Design review: a minibinder for a heavy-metal-associated domain-containing protein

Target, a heavy-metal-associated domain-containing protein from Bacteroidota (possibly one domain of the full protein): MKLKTLMLLPLLWLFTAAFTPPATETIVIKTTIYCDHCKICETCGELLINQLYNEKGIKNIELDEKAMTIKVVYSTKKTSADKIKQAIAALGYDADEVKAKPEAVAKLGGCCLKK

Starting design, a minibinder of 74 residues: PSPEARAFARFTLKIIELILNGDPELALQNTEMHIESTAAAIEDPDLDDDEREEKEMILTASRIIALIIEEIIN

Modelled complex:
Amino acid sequence: MKLKTLMLLPLLWLFTAAFTPPATETIVIKTTIYCDHCKICETCGELLINQLYNEKGIKNIELDEKAMTIKVVYSTKKTSADKIKQAIAALGYDADEVKAKPEAVAKLGGCCLKK
Amino acid sequence: PSPEARAFARFTLKIIELILNGDPELALQNTEMHIESTAAAIEDPDLDDDEREEKEMILTASRIIALIIEEIIN
Repeated sequence: MKLKTLMLLPLLWLFTAAFTPPATETIVIKTTIYCDHCKICETCGELLINQLYNEKGIKNIELDEKAMTIKVVYSTKKTSADKIKQAIAALGYDADEVKAKPEAVAKLGGCCLKK
Repeated sequence: PSPEARAFARFTLKIIELILNGDPELALQNTEMHIESTAAAIEDPDLDDDEREEKEMILTASRIIALIIEEIIN
């Protein structure tokens, strides 16, 4: 009885290691990327993506301008979904429930502003 | 190339497009913002050697791009 109980404790520890959170996660964030009077409407999205790669822990970014979504693959050890949303908002774009920072919106070029 | 390097290549093409469409001031503003954020990101001690080297190459390229845009404006 005690020997069988002792063997179960090491197995439980092995099981807890198997349930560790994944090192990377993917999130899809709703945003608003507008293009007004700009000949190159993709420009605002590409500038956002390039800037966002300088946030800690970003592995991959995919923008769908038709769906107005940003797919982000990130390191859970270095960042979180909320920090990524805050970073997008700080660049002047909505990120799900996090609204764009007014001061950042004021710095956007005219073609990237809401109509 | 890495996803970041691909994004920087697309960014560079968009900067050229801004200049050719008559908005070199916006091109410079975005390039300078990118220089600032890249320089700050390089200071992260948790950046591995390959990530740091890549960002340093991107930073160097961005500074050259900014100098070129400044010559076009002035």

The site centres on a helical stretch of the target running from E42 to N54, with I40, K56 and the region around K107 and G109 at its edges. In the starting design, binder helix 1 lies along target I40, T43, E46, L47 and Y53, while helix 2 meets L47, N50, Q51 and N54. The following binder loop and helix 3 add salt bridges and hydrogen bonds. All structures and binding effects described here come from computation, with none measured in a laboratory. Each variant is built on the incumbent, the best design up to that point, and compared with it.

Variant 1. H34T/S37Y versus the incumbent, here the starting design: predicted to be far worse. Both positions are on binder helix 2. T34 keeps the histidine's hydrogen bond to target N50 and adds one to Q51. S37 hydrogen-bonds to target Q51 and N54, whereas Y37 only rests against them and reaches L91. Trading those short polar links for a bulky ring is a plausible cause, though the two changes cannot be separated. Neither is kept.

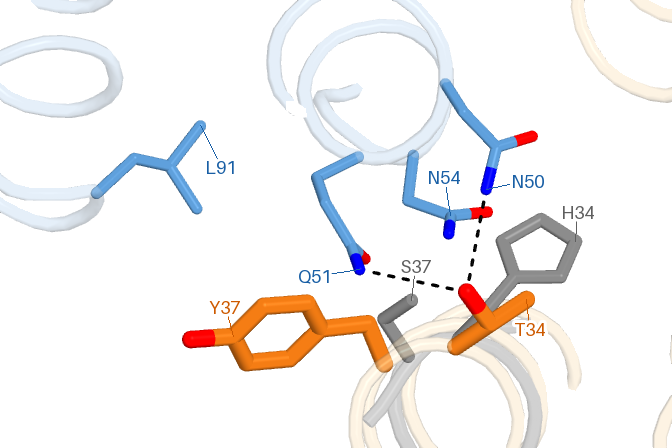
S37Y and H34T beside target N50, Q51, N54 and L91, with old side chains in gray, new ones in orange and target residues in blue. These views use one predicted model apiece and draw its polar contacts as dashes; only those that persist from model to model count as bonds in the text.

Variant 2. Introduce E4L/S37T/A41H and what you get is a steep decline in predicted binding. In the incumbent, E4 on helix 1 lies against target Y53, while S37 and A41 on helix 2 sit on target N54. The variant cannot be placed reliably, so its contacts are unknown. A branched threonine and a histidine ring may crowd N54, but the leucine could also be responsible. All three are dropped.

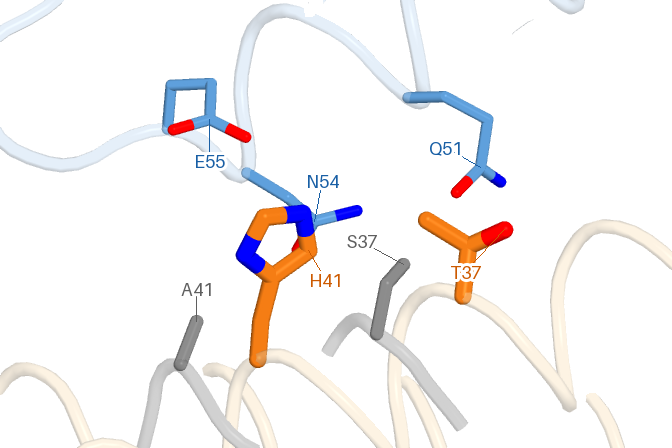
S37T and A41H with target Q51, N54 and E55.

Variant 3. Predicted binding by the R10K/H34A variant surpasses that of the incumbent. On helix 1, K10 only grazes target E46, where arginine lay against it. On helix 2, A34 gives up the hydrogen bond to target N50 and keeps light contact with L47 and N50. Nearby, binder F11 shifts from target N50 to E46, L18 picks up I40, and M33 and S37 lose their packing and hydrogen bond, respectively, to Q51. Binder E17 also comes near the like-charged target E42. These contacts do not readily explain a gain, although removing the histidine may let the helices settle more comfortably. Both changes are carried forward.

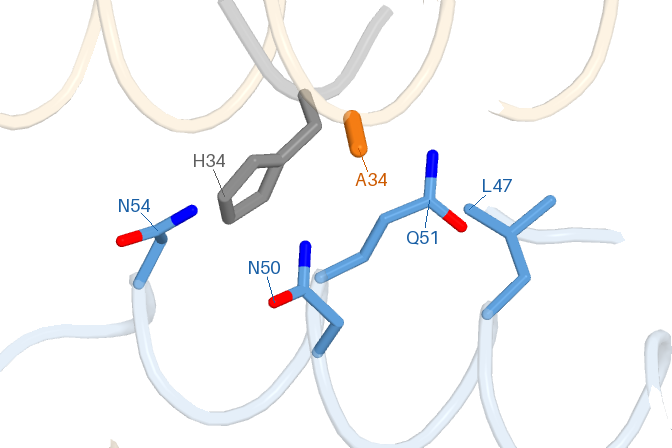
H34A with target L47, N50, Q51 and N54.

Variant 4. F11Y/E51H against the incumbent: much worse, by prediction. F11 on helix 1 covers target E46 and L47, and Y11 covers L47 and N50 instead. On helix 3, H51 loses the glutamate's faint contact with target K78. Binder M33 also leaves target L47, and S37 no longer leans on Q51. The added hydroxyl may be costly to bury beside a leucine, or the lost negative charge may matter near the target's lysines. The incumbent stands.

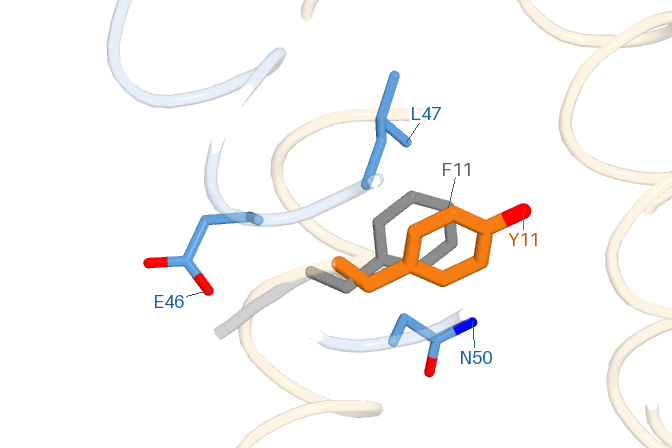
F11Y with target E46, L47 and N50.

Variant 5. Introduce Q29E/A34S and there is no real shift in predicted binding. Both changes are on helix 2. E29 brushes target K107 just as the glutamine does, forming no salt bridge despite the opposite charges. S34 gains a hydrogen bond to target N50, which may only repay the cost of taking its hydroxyl out of water. Neither is adopted.

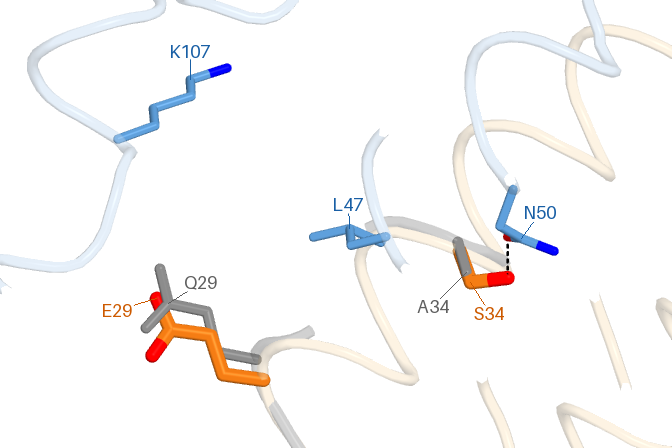
A34S and Q29E with target L47, N50 and K107.

Variant 6. Predicted binding by Q29A/D44L trails that of the incumbent. A29 on helix 2 loses a marginal contact with target K107. In the binder loop, D44 forms a salt bridge with target K56, and leucine replaces this with a glancing touch on N54. The lost charge pair is the likelier cause, since position 29 has little contact to lose. Both changes are discarded.

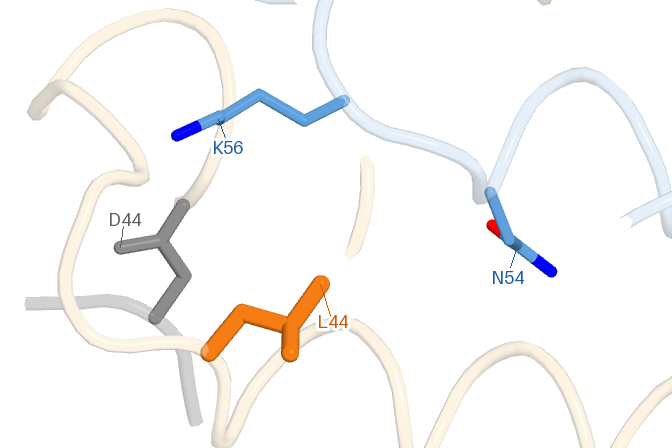
D44L with target N54 and K56.

Variant 7. P3T/D44I versus the incumbent: predicted to be far worse. P3, at the start of helix 1, rests on the ring of target Y53, and D44 pairs with target K56. No dependable complex emerges for the variant. Isoleucine, like leucine, cannot keep the salt bridge, and threonine is a more polar partner for Y53 than proline, so either change could contribute. The incumbent remains.

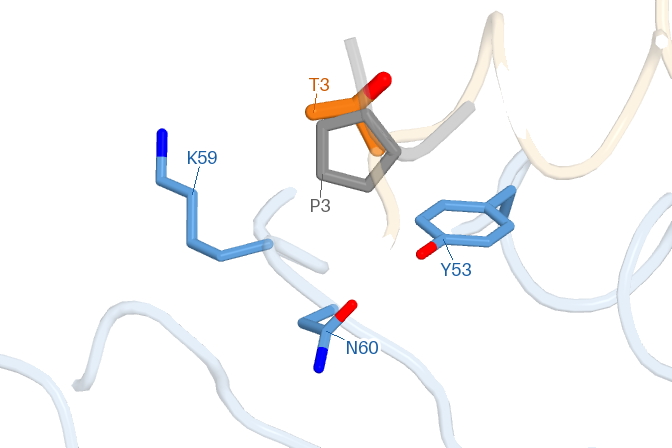
P3T with target Y53, K59 and N60.

Variant 8. Introduce K10R/L26F/Q29I and the result is an improvement in predicted binding. The restored R10 lies along target E46 and forms a salt bridge with it. On helix 2, L26 touches target I40, whereas F26 spreads across L47 and the run from L108 to C112. Glycines G109 and G110 leave the target backbone exposed there, which should suit a flat ring. I29 has no lasting target contact. Elsewhere, binder F11 moves back from target E46 to N50, S37 and the backbone of A34 hydrogen-bond to Q51, E17 moves away from E42, and L18 leaves I40. The ring and the salt bridge are the likeliest sources of the gain, but neither is tested alone. All three changes go forward.

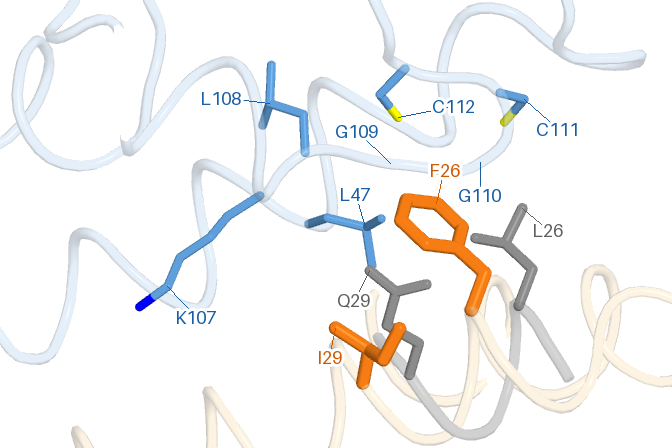
L26F and Q29I with target L47 and the stretch from K107 to C112.

Variant 9. The K14Q/I29Q variant is expected to outdo the incumbent in binding. K14 on helix 1 lies against target E42, T43 and E46 without forming a salt bridge. Q14 keeps the packing on T43 and E46 and adds a hydrogen bond to T43. On helix 2, the restored Q29 hydrogen-bonds to the backbone of target K107, where isoleucine offered nothing. Each amide finds a specific partner, which probably accounts for the gain. Both are retained.

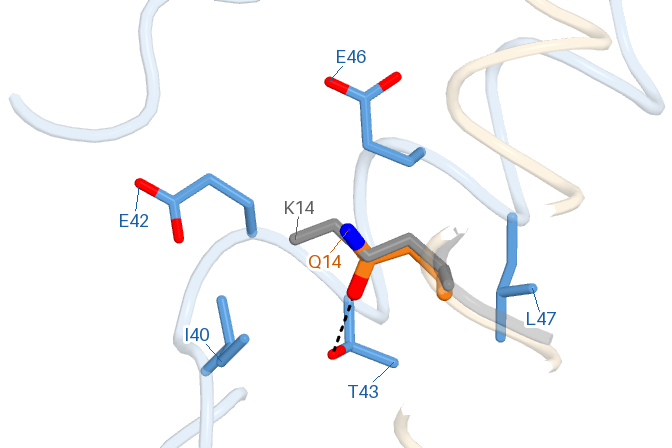
K14Q with target I40, E42, T43, E46 and L47.

Variant 10. A7D/R10H against the incumbent: far worse in the prediction. Both positions are on helix 1, where A7 sits against target Y53 and R10 pairs with target E46. The variant's placement is too uncertain to read. Aspartate would put a charge beside an aromatic ring, and histidine, short and mostly neutral, is unlikely to reproduce the salt bridge. Neither is kept.

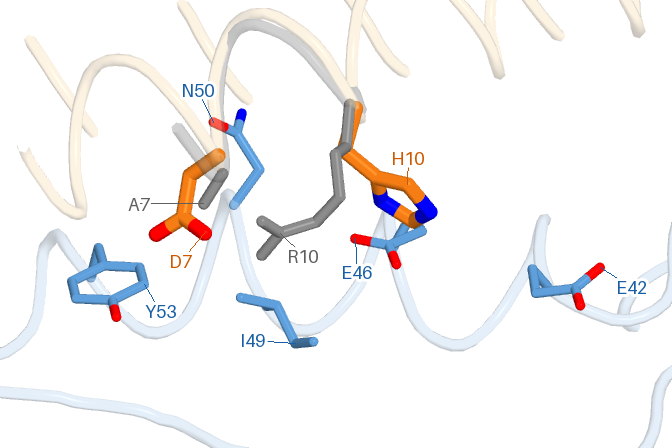
A7D and R10H, overlaid on the earlier design's pose, with target E42, E46, I49, N50 and Y53.

Variant 11. Introduce E4Q/D23E and predicted binding stays about where it is. Q4 on helix 1 keeps the contact with target Y53 and adds a hydrogen bond to N54. In the binder loop before helix 2, D23 skims target G110, while the longer E23 rests on it and hydrogen-bonds to the backbone of C111. These bonds lie at the rim of the interface, where competition from water may leave them worth little. The incumbent is unchanged.

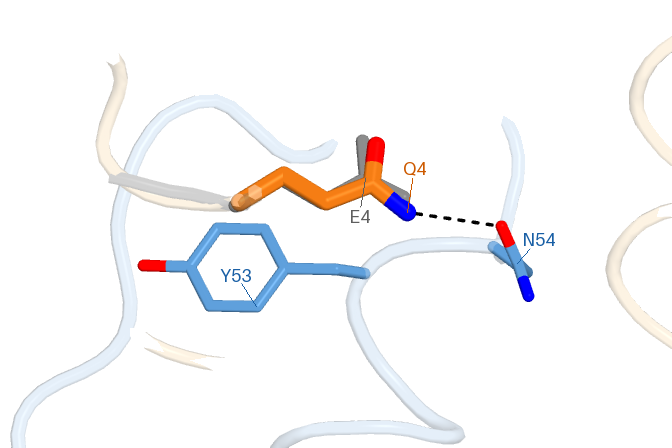
E4Q with target Y53 and N54.

Variant 12. Modelled binding by A34L/S37L falls far behind that of the incumbent. On helix 2, L34 keeps the backbone hydrogen bond to target Q51 and adds packing on N50 and Q51. L37 presses on target Q51 and N54 but loses the serine's hydrogen bonds to both. Binder A7, N30 and M33 also gain contacts, while D46 loses its packing on target K56. The added contacts do not pay, perhaps because the leucines cover amides that need polar partners. Both are dropped.

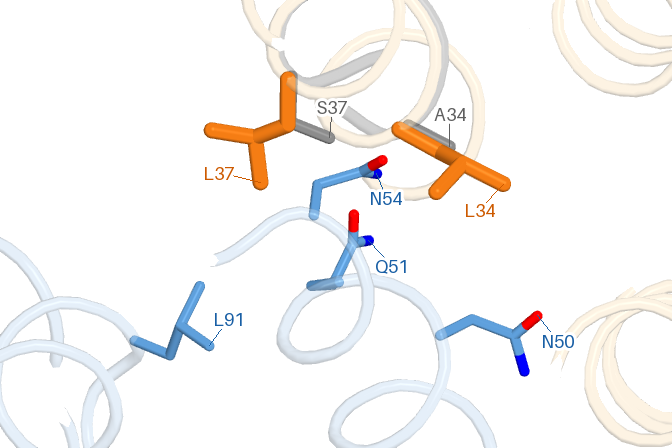
A34L and S37L with target N50, Q51, N54 and L91.

Variant 13. F26Y/A34S/A41S versus the incumbent: predicted to be roughly equivalent. All three are on helix 2. Y26 hydrogen-bonds to the backbone of target G109 and stays on L108 and C112, but gives up packing on L47 and G110. S34 and S41 add hydrogen bonds to target N50 and N54, respectively, and binder M33 regains Q51. The new hydroxyls appear tolerated, with their bonds possibly offset by lost packing and hydration. None is adopted.

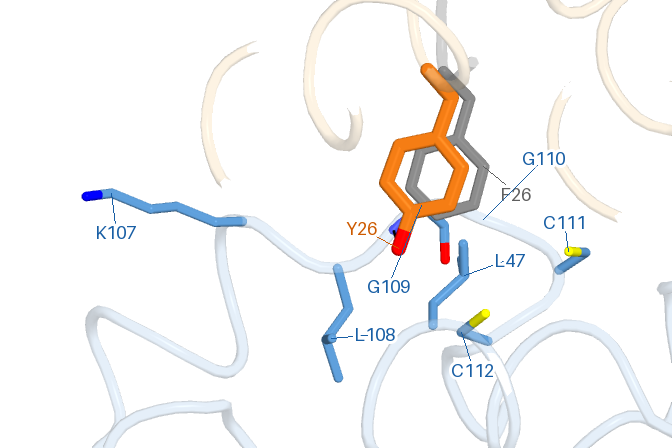
F26Y with target L47 and residues K107 through C112.

Variant 14. Introduce L18E/S37Q and what follows is a large decline in predicted binding. L18 on helix 1 lies against target T43, and S37 on helix 2 links target Q51 and N54. The variant finds no well-defined position on the target. Glutamate brings a negative charge toward an already acidic stretch, and glutamine, though polar, may be too long for the serine's place. The incumbent stands.

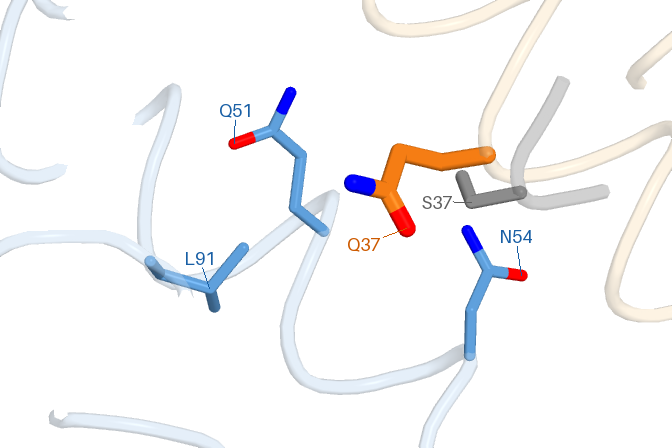
S37Q with target Q51, N54 and L91.

Variant 15. Predicted binding by N21W/K55H trails the incumbent's by a wide margin. N21, at the end of helix 1, touches target K39. K55 on helix 3 hydrogen-bonds to target N54 and the backbone of Y53. The modelled arrangement is unreliable, so the cause is open: histidine may lack the lysine's reach, or tryptophan may be too large beside K39. Neither is carried forward.

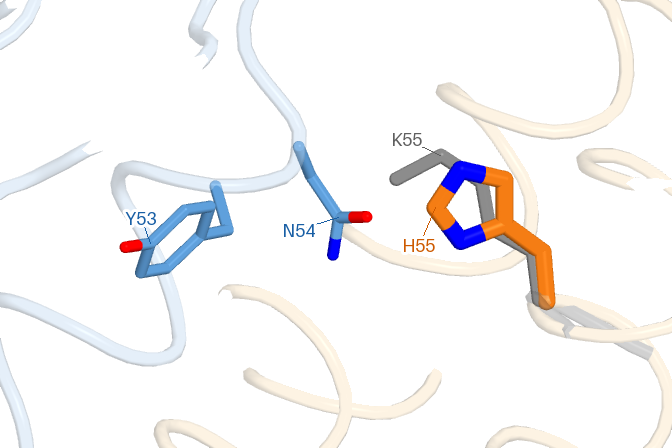
K55H, superimposed on the earlier design's pose, with target Y53 and N54.

Variant 16. A7M/R10F against the incumbent: predicted to be much worse. These helix 1 changes replace the small residue on target Y53 and the arginine paired with target E46, and no trustworthy complex results. Phenylalanine cannot form the salt bridge, and methionine may overfill the space beside Y53. As in variant 10, the two positions change together, so their effects remain entangled. Both are discarded.

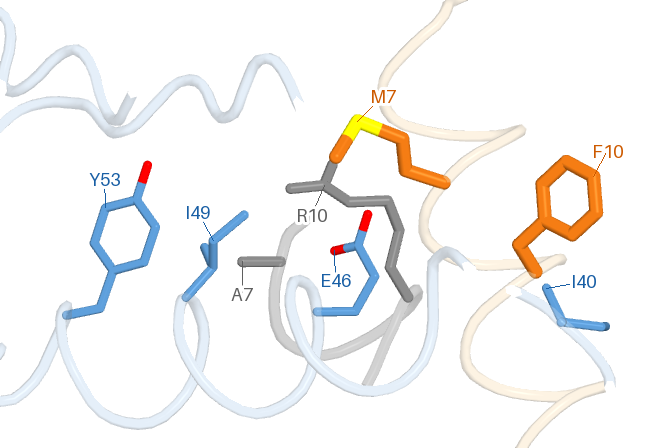
A7M and R10F, laid over the earlier design's pose, with target I40, E46, I49 and Y53.

The best design overall is variant 9. It differs from the start by K14Q/L26F/H34A, since positions 10 and 29 have returned to their original residues. It is predicted to bind far better than the starting design, and its interface is modelled with confidence.

Final design: PSPEARAFARFTLQIIELILNGDPEFALQNTEMAIESTAAAIEDPDLDDDEREEKEMILTASRIIALIIEEIIN

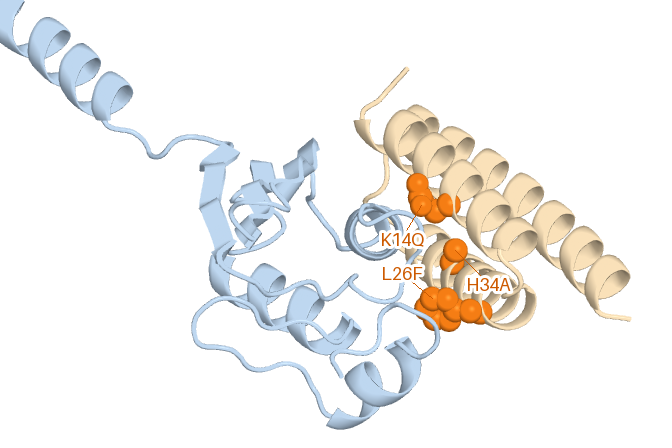
The whole final complex, with the target in pale blue, the binder in pale orange and the side chains that differ from the start as orange spheres.

For this target, the predictions favor a binder that covers the nonpolar patches and meets the polar ones with side chains of the right length. Every variant combines changes, so the preferences at individual positions are inferences. On binder helix 1, they point to P3 and a small A7 against target Y53, arginine at 10 for E46, phenylalanine at 11 over L47, glutamine at 14 for T43, and leucine at 18 beside it. On helix 2, they favor an aromatic ring at 26 over target L108 to C112, glutamine at 29 for the K107 backbone, and alanine or serine at 34. Serine at 37, bonded to target Q51 and N54, looks especially worth keeping, as every variant that replaces it is predicted to be far worse. Beyond helix 2, the favored design keeps D44 and D46 paired with target K56, and K55 reaching target Y53 and N54.

The predictions argue against larger side chains at binder positions 7 and 37, nonpolar replacements for D44, loss of the positive charge at 10, and an acid at 18. Extra hydrogen bonds from positions 4, 23, 26, 34 and 41 bring no predicted gain in the combinations tried.